Q: What is the target, and where does the binder sit?

A: It is a NusB/RsmB/TIM44 domain-containing protein from Rhodospirillales, possibly a single domain of it. A 63-residue minibinder lays its first and third helices against a patch of helices and loops. All structures and binding effects here are computed, not measured.

Q: These are the sequences.

Target: MPSNDGCSPAFLFTKTMSGSKFNRKASSSGRLAAVLALYEIDLVGADVDEVLLSYKDRRWKAFQTELTQTLIEEEEEDVSLPLPDRSVLPLIVRGVLAERDNLDEILQPCLCGEDRRVESFQELVRAVLRAAAYEIIHRKSVPFGTISGDYVAIANAFFNDNQPGVVNAVLSALGRKERPPTLNKNFSNIRDN

Starting binder: MRKKAIKLFLILVEILSAHVKTEKQKKKLDKLKDNFPKKENEEEYIPVLEEFMKFAKELRKEK

The predicted pose of the binder on its target:
Amino acid sequence: MPSNDGCSPAFLFTKTMSGSKFNRKASSSGRLAAVLALYEIDLVGADVDEVLLSYKDRRWKAFQTELTQTLIEEEEEDVSLPLPDRSVLPLIVRGVLAERDNLDEILQPCLCGEDRRVESFQELVRAVLRAAAYEIIHRKSVPFGTISGDYVAIANAFFNDNQPGVVNAVLSALGRKERPPTLNKNFSNIRDN
Amino acid sequence: MRKKAIKLFLILVEILSAHVKTEKQKKKLDKLKDNFPKKENEEEYIPVLEEFMKFAKELRKEK
């Protein structure tokens, strides 16, 4: 098994972004729920308060079995995704909605392709990019690799094509811009703890 | 192949079911649901998912 104990934060970010497995933490469930909530709001103009309320009980329970089987299908049949973190879900959803245009403007130069625009992405991918961008910009206490790893895993859960790779590339570019690696100057293969 | 389209299908059905209000809308959603399970490969799901997205856009405009 590749060692993950002596890796630098920058190296761990790279390995996390290439991984496909969704983490079974309340904060990770919170990110998934936030993406789905933003997707619903974007898709049908759903009311924010009604959507957030639905994820406190019935909506998440309805999704929990299906999402667990889909995201955690390997080897762990008796495990379920935990409830979304009660602060993470509304924080991300309300934050994105308050700053959507600003987030899209910041995301624009990070997009792959010359004529790509945020609004040209499929709505679920847009929700992923916006939620991730919000956290990368405004939740500096959360490590970049934690944020990007969860959102790339969410994209991998729903898309077989190049979308997870696009998400990974966009978030990496944003991370370099919004989170200068001065604290992580040792990007070489330093393995000693 | 088919697993990821099924995930998105289930999410869309749950969302749209919560937002259909008229009998006409409910019947249209039921027709869309009937079409999806019959597809065998991922490329065949794309037009069906696009129909779901178009329906979602219609629901949004009617609000």

Suppose the binder carried Lys4 to Asn and Glu14 to Lys. Would it bind more poorly than the reference, meaning the best design so far?

A: Yes, it is predicted to be poorer. Asn4 keeps hydrogen bonds to the backbone of target Asn156 and Phe159 but leaves Ala157. Lys14 gives up the salt bridge to target Arg59 and puts a like charge nearby. Either substitution could be responsible.

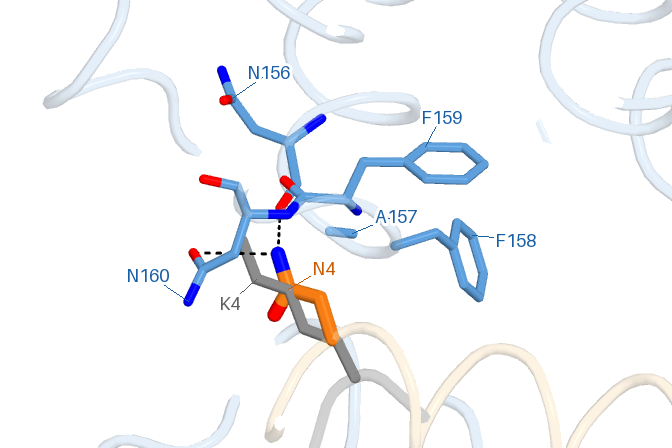
Lys4 to Asn beside target Asn156 to Asn160, with the old side chain gray, the new orange and target residues blue. Only one of the repeated predictions is pictured each time, with dashes for its possible hydrogen bonds; only those that persist from model to model count as bonds in the text.

Q: True or false: the variant with His19 to Met and Glu42 to Asp would outperform the reference.

A: False, it is predicted to underperform badly, with no reliable placement on the target. His19 hydrogen-bonds to target Glu40, and Glu42 to target Asn160. Methionine cannot donate that bond, and the shorter aspartate may not reach.

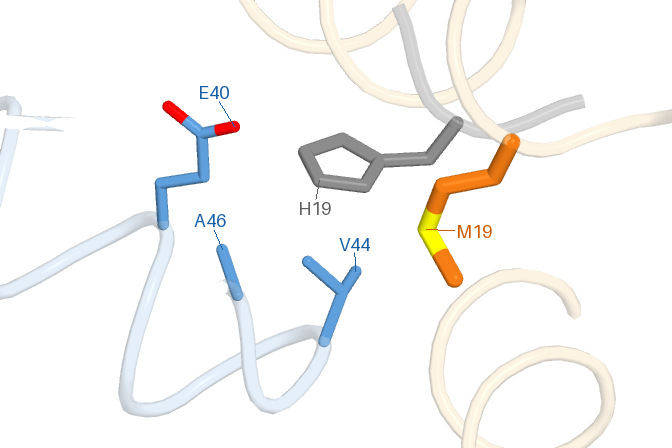
His19 to Met with target Glu40, Val44 and Ala46.

Q: Evaluate Ile11 to Val, Leu12 to Val and Ala56 to Ile together.

A: The variant probably underperforms the reference. Val11 loses target Leu36, while Val12 still meets target Tyr39 and Ile56 target Leu43. These modest contact changes do not clearly explain the decline.

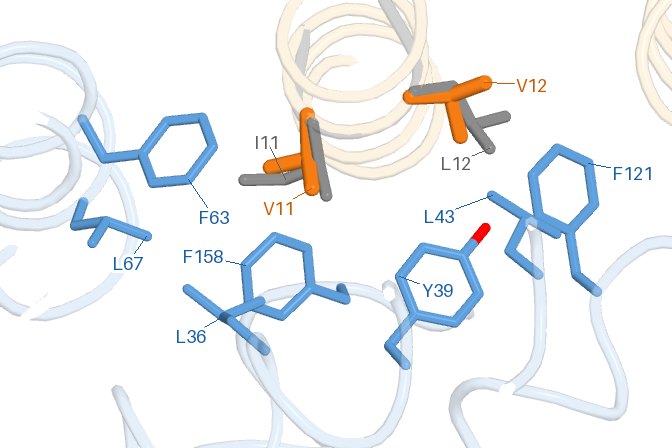
Ile11 to Val and Leu12 to Val near target Leu36, Tyr39, Phe63 and Phe158.

Q: Do Met53 to Arg and Lys63 to Arg leave binding intact?

A: Yes, and they are predicted to improve it, so both enter the reference. Arg53 trades nonpolar contact with target Leu43 and Glu123 for a salt bridge to Glu123. At the binder's tail, where lysine only grazes the target, Arg63 hydrogen-bonds to the backbone of Val44 and Gly45. Either new link may help.

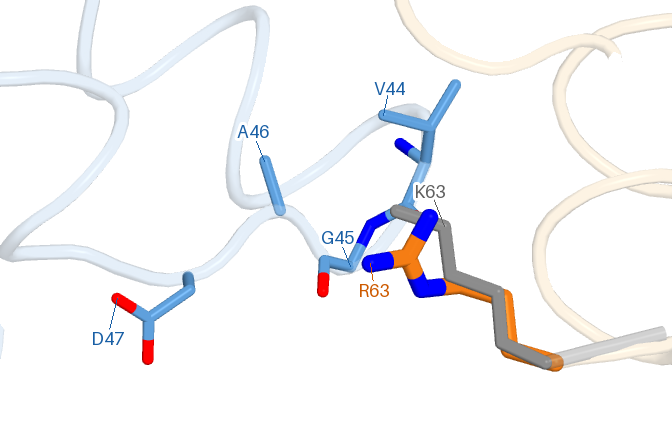
Lys63 to Arg beside target Val44 to Asp47.

Q: With Lys4 to Phe, Ala18 to Ile and Ala56 to Phe, would you call the binder stronger or weaker?

A: Weaker, by prediction. The binder shifts, and Phe4, unable to make lysine's hydrogen bonds, moves toward target Leu67, Thr70 and Leu71. Ile18 remains marginal, Phe56 adds target Val44, and binder Ile11 loses target Leu36 and Tyr39. The added bulk may displace the helices.

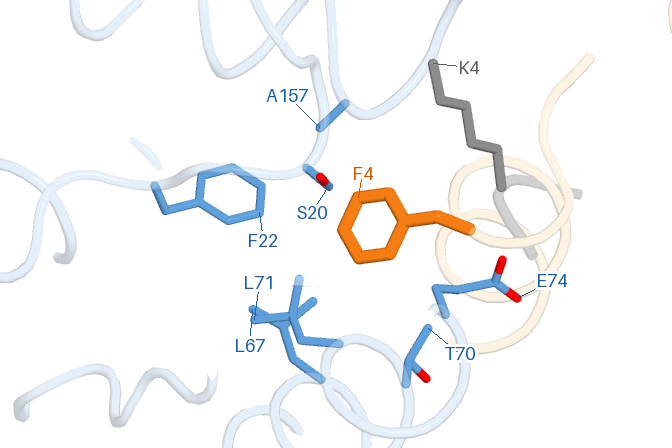
Lys4 to Phe with target Leu67, Thr70, Leu71 and Ala157.

Q: I'm curious whether Lys4 to Glu and Ala56 to Asn leave the target bound more firmly.

A: No, far less firmly in the prediction, which finds no dependable arrangement. Glutamate cannot donate to the backbone carbonyls that lysine probably uses, and Asn56 puts a polar group by the target's hydrophobic Leu43. Both are plausible mismatches.

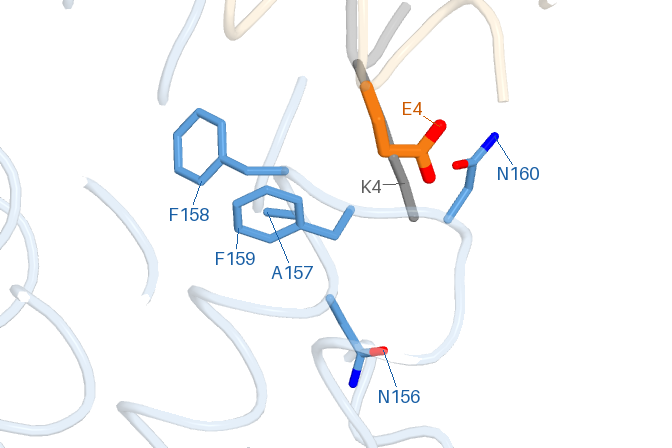
Lys4 to Glu beside target Asn156 to Asn160.

Q: Suppose Lys4 to Ile and Ile11 to Trp were present. Would the binder be poorer?

A: Yes, much poorer, as modelled. Ile4 stays by target Phe158 to Asn160 without the hydrogen bonds. Trp11 leaves target Phe63 and Phe158 for Tyr55 and Arg59, suggesting its ring is too large for isoleucine's niche.

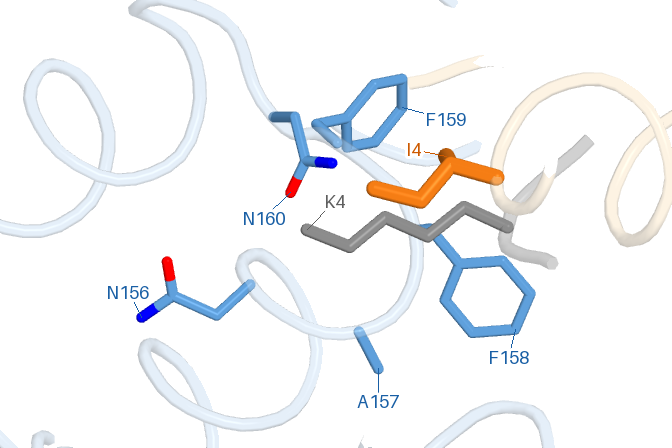
Lys4 to Ile beside target Asn156 to Asn160.

Q: True or false: Glu14 to Arg with Ile15 to Tyr would outperform the reference.

A: False, the variant is expected to fall far short, and no trustworthy complex emerges. Arg14 would replace a salt bridge to target Arg59 with repulsion. Tyr15 may crowd the space isoleucine fills among target Tyr39, Glu40 and Val44.

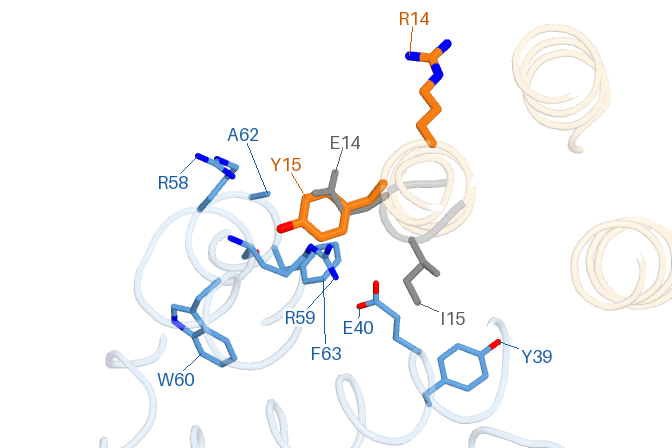
Ile15 to Tyr and Glu14 to Arg, overlaid on the reference's pose, near target Tyr39, Glu40, Arg59 and Phe63.

Q: Evaluate Met1 to Gln, Leu8 to Gln and Glu14 to Leu.

A: The variant probably outperforms the reference, and replaces it. Where methionine scarcely reaches target Asn160, Gln1 hydrogen-bonds to it through the main chain. Gln8 keeps leucine's contact with target Phe158, adds a hydrogen bond to its backbone and touches Phe159. Leu14 rests on target Ala62 and Phe63 without the Arg59 salt bridge, so that bridge appears dispensable, though no single substitution can take the credit.

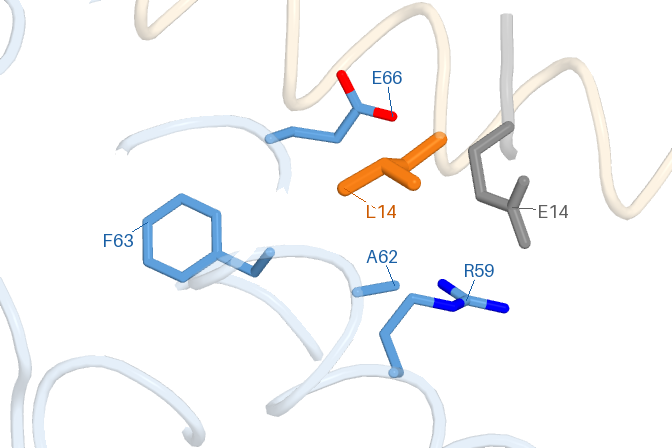
Glu14 to Leu with target Arg59, Ala62, Phe63 and Glu66.

Q: Do Lys3 to Arg and Lys4 to Phe leave binding intact?

A: Yes, predicted binding is essentially untouched, and the reference stays. Arg3 exchanges a backbone hydrogen bond with target Cys7 for contact with acidic Glu74 and Glu75. Phe4 loses lysine's hydrogen bonds but still covers target Ala157 to Asn160, so those bonds are not always required.

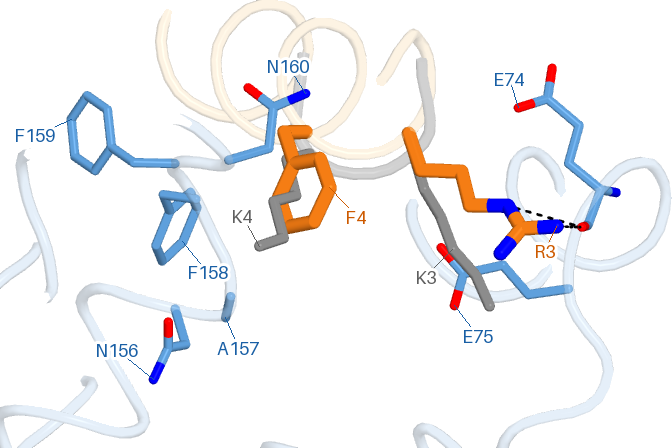
Lys4 to Phe and Lys3 to Arg with target Glu74, Glu75 and Asn156 to Asn160.

Q: Would Ile11 to Ala with Arg60 to Lys make a stronger or weaker binder?

A: Neither; it is predicted to be comparable, and is not kept. Ala11 abandons target Tyr39, Phe63 and Phe158 and only brushes Leu36. Lys60 preserves arginine's hydrogen bond to the backbone of target Asp42. New contacts from binder Lys7 to target Ser20 and Phe22 may offset the lost packing.

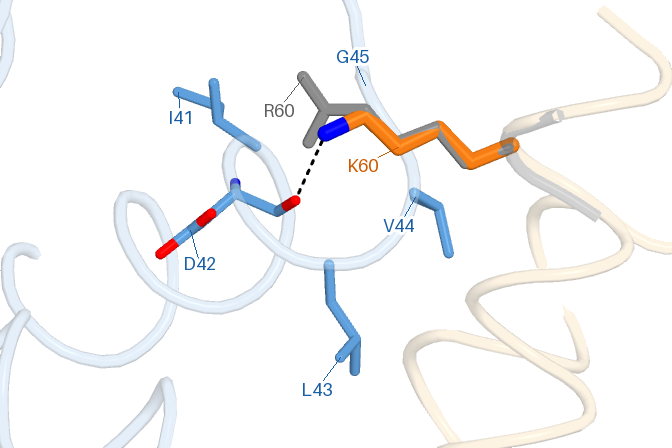
Arg60 to Lys beside target Ile41 to Gly45.

Q: I'm curious whether Lys7 to Leu and Arg60 to Lys hold the target more firmly.

A: No, about as firmly by computation, so the reference stands. Leu7 adds target Glu66 and Thr70 to lysine's Leu67 and Phe158, and Lys60 again bonds to the target's Asp42 backbone. Neighboring binder residues lose contacts, perhaps cancelling any gain.

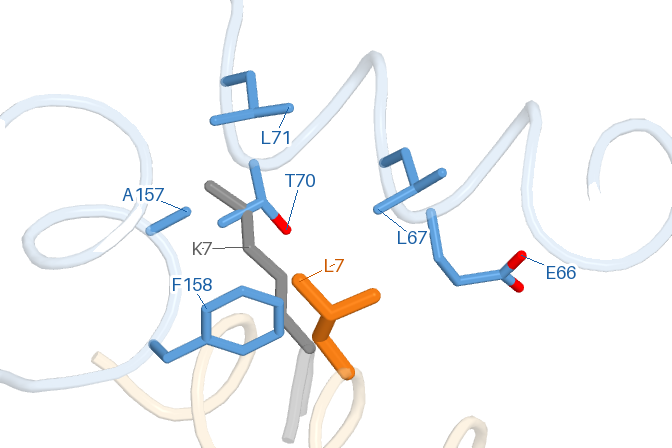
Lys7 to Leu with target Glu66, Leu67, Thr70 and Phe158.

Q: Suppose Leu10 to Ile and Lys57 to Arg were present. Would the binder be poorer?

A: No, it is predicted to be better, and becomes the reference. Ile10 keeps target Glu66 and Leu67 while swapping Thr70 for Phe63, and Arg57 maintains lysine's salt bridge to target Glu123. Binder Leu14 also reaches target Arg59. A closer hydrophobic fit is one possible reason.

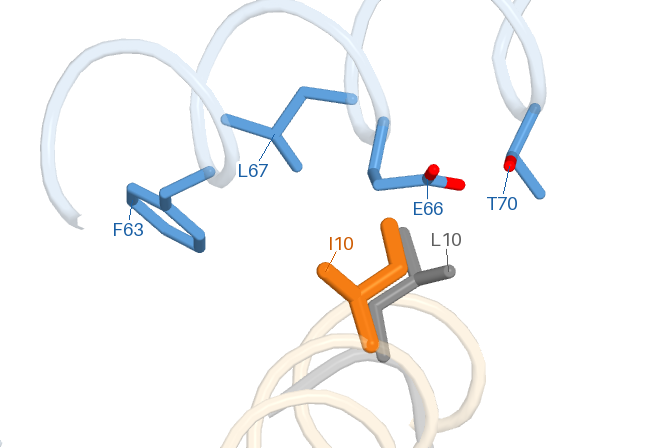
Leu10 to Ile with target Phe63, Glu66, Leu67 and Thr70.

Q: True or false: Ile11 to Pro, His19 to Asn and Ala56 to Gly would outperform the reference.

A: False, they are predicted to tie, and none is adopted. Pro11 loses target Phe63 but retains Leu36, Tyr39 and Phe158. Asn19 preserves the hydrogen bond to target Glu40, and Gly56 largely lets go of target Leu43. Proline and glycine usually destabilize helices, and the contacts do not explain this tolerance.

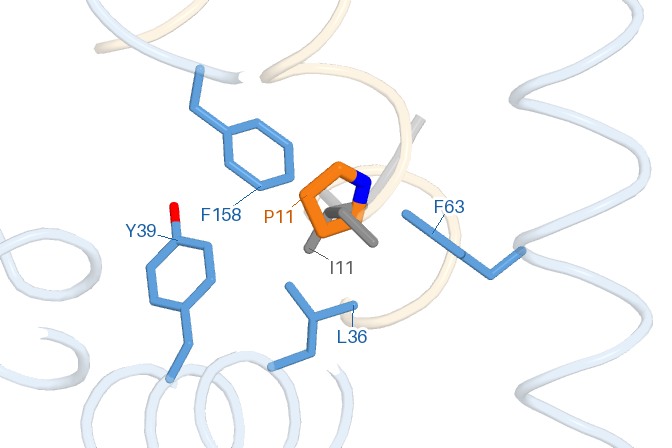
Ile11 to Pro with target Leu36, Tyr39, Phe63 and Phe158.

Q: Evaluate Lys4 to Tyr with Ile11 to Lys.

A: The variant probably underperforms the reference by a wide margin. Tyr4 forfeits the hydrogen bonds to target Asn156 and Phe159. Lys11 hydrogen-bonds to target Tyr39 but brings a charge among Leu36, Leu124 and Phe158. Since an aromatic at binder position 4 can tie, burying that charge is the likelier cost.

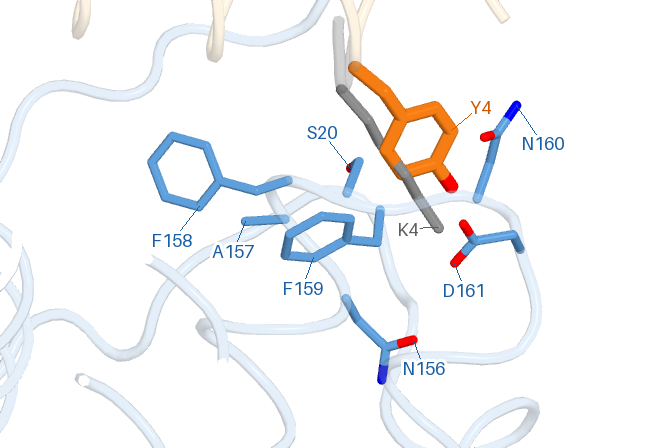
Lys4 to Tyr with target Ser20 and Asn156 to Asp161.

Q: Do Lys7 to Ile and Arg60 to Lys leave binding intact?

A: Yes, the prediction is about unchanged, and the reference remains. Ile7 keeps target Phe158 but loses Ser20, Phe22 and Leu71. Lys60 drops the salt bridge to target Asp42 while holding its backbone, so the lost contacts seem to matter little.

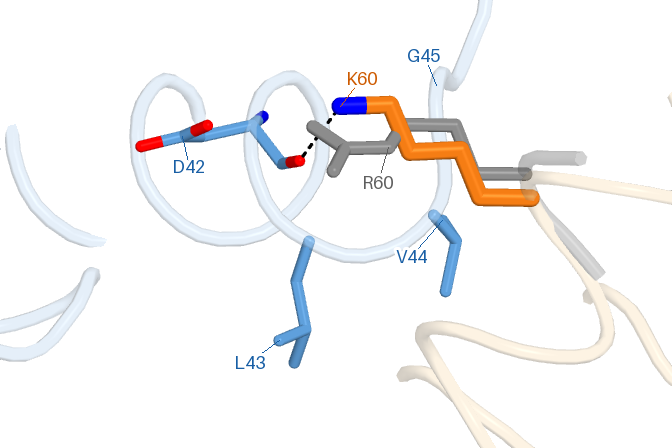
Arg60 to Lys beside target Asp42 to Gly45.

Q: Which design is best overall?

A: The one carrying Gln1, Gln8, Ile10, Leu14, Arg53, Arg57 and Arg63. It is predicted to bind far better than the start, with a confidently modelled interface.

Final binder: QRKKAIKQFIILVLILSAHVKTEKQKKKLDKLKDNFPKKENEEEYIPVLEEFRKFARELRKER

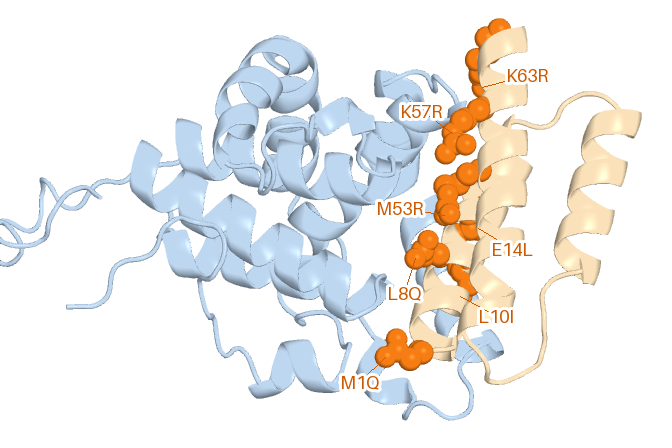
The final complex, with the target pale blue, the binder pale orange and side chains differing from the start as orange spheres.

Q: What does this target want from a binder?

A: The predictions favor a first helix with medium hydrophobic side chains at positions 10, 11, 14 and 15, against target Leu36, Tyr39, Val44, Phe63 and Phe158. Around these they favor hydrogen-bond donors: binder Lys4 and Gln8 for the backbone of target Asn156 to Phe159, and histidine or asparagine at 19 for target Glu40. Toward the binder's far end, they favor a small residue at 56 over target Leu43, arginines at 53 and 57 near target Glu123, arginine or lysine at 60 for target Asp42, and arginine at 63 for the target's Val44 backbone.

They disfavor variants with bulky rings at binder positions 11 or 15, positive charge at 11 or 14, glutamate at 4, or larger residues at 56. Because substitutions come in groups, each single-position preference is an inference.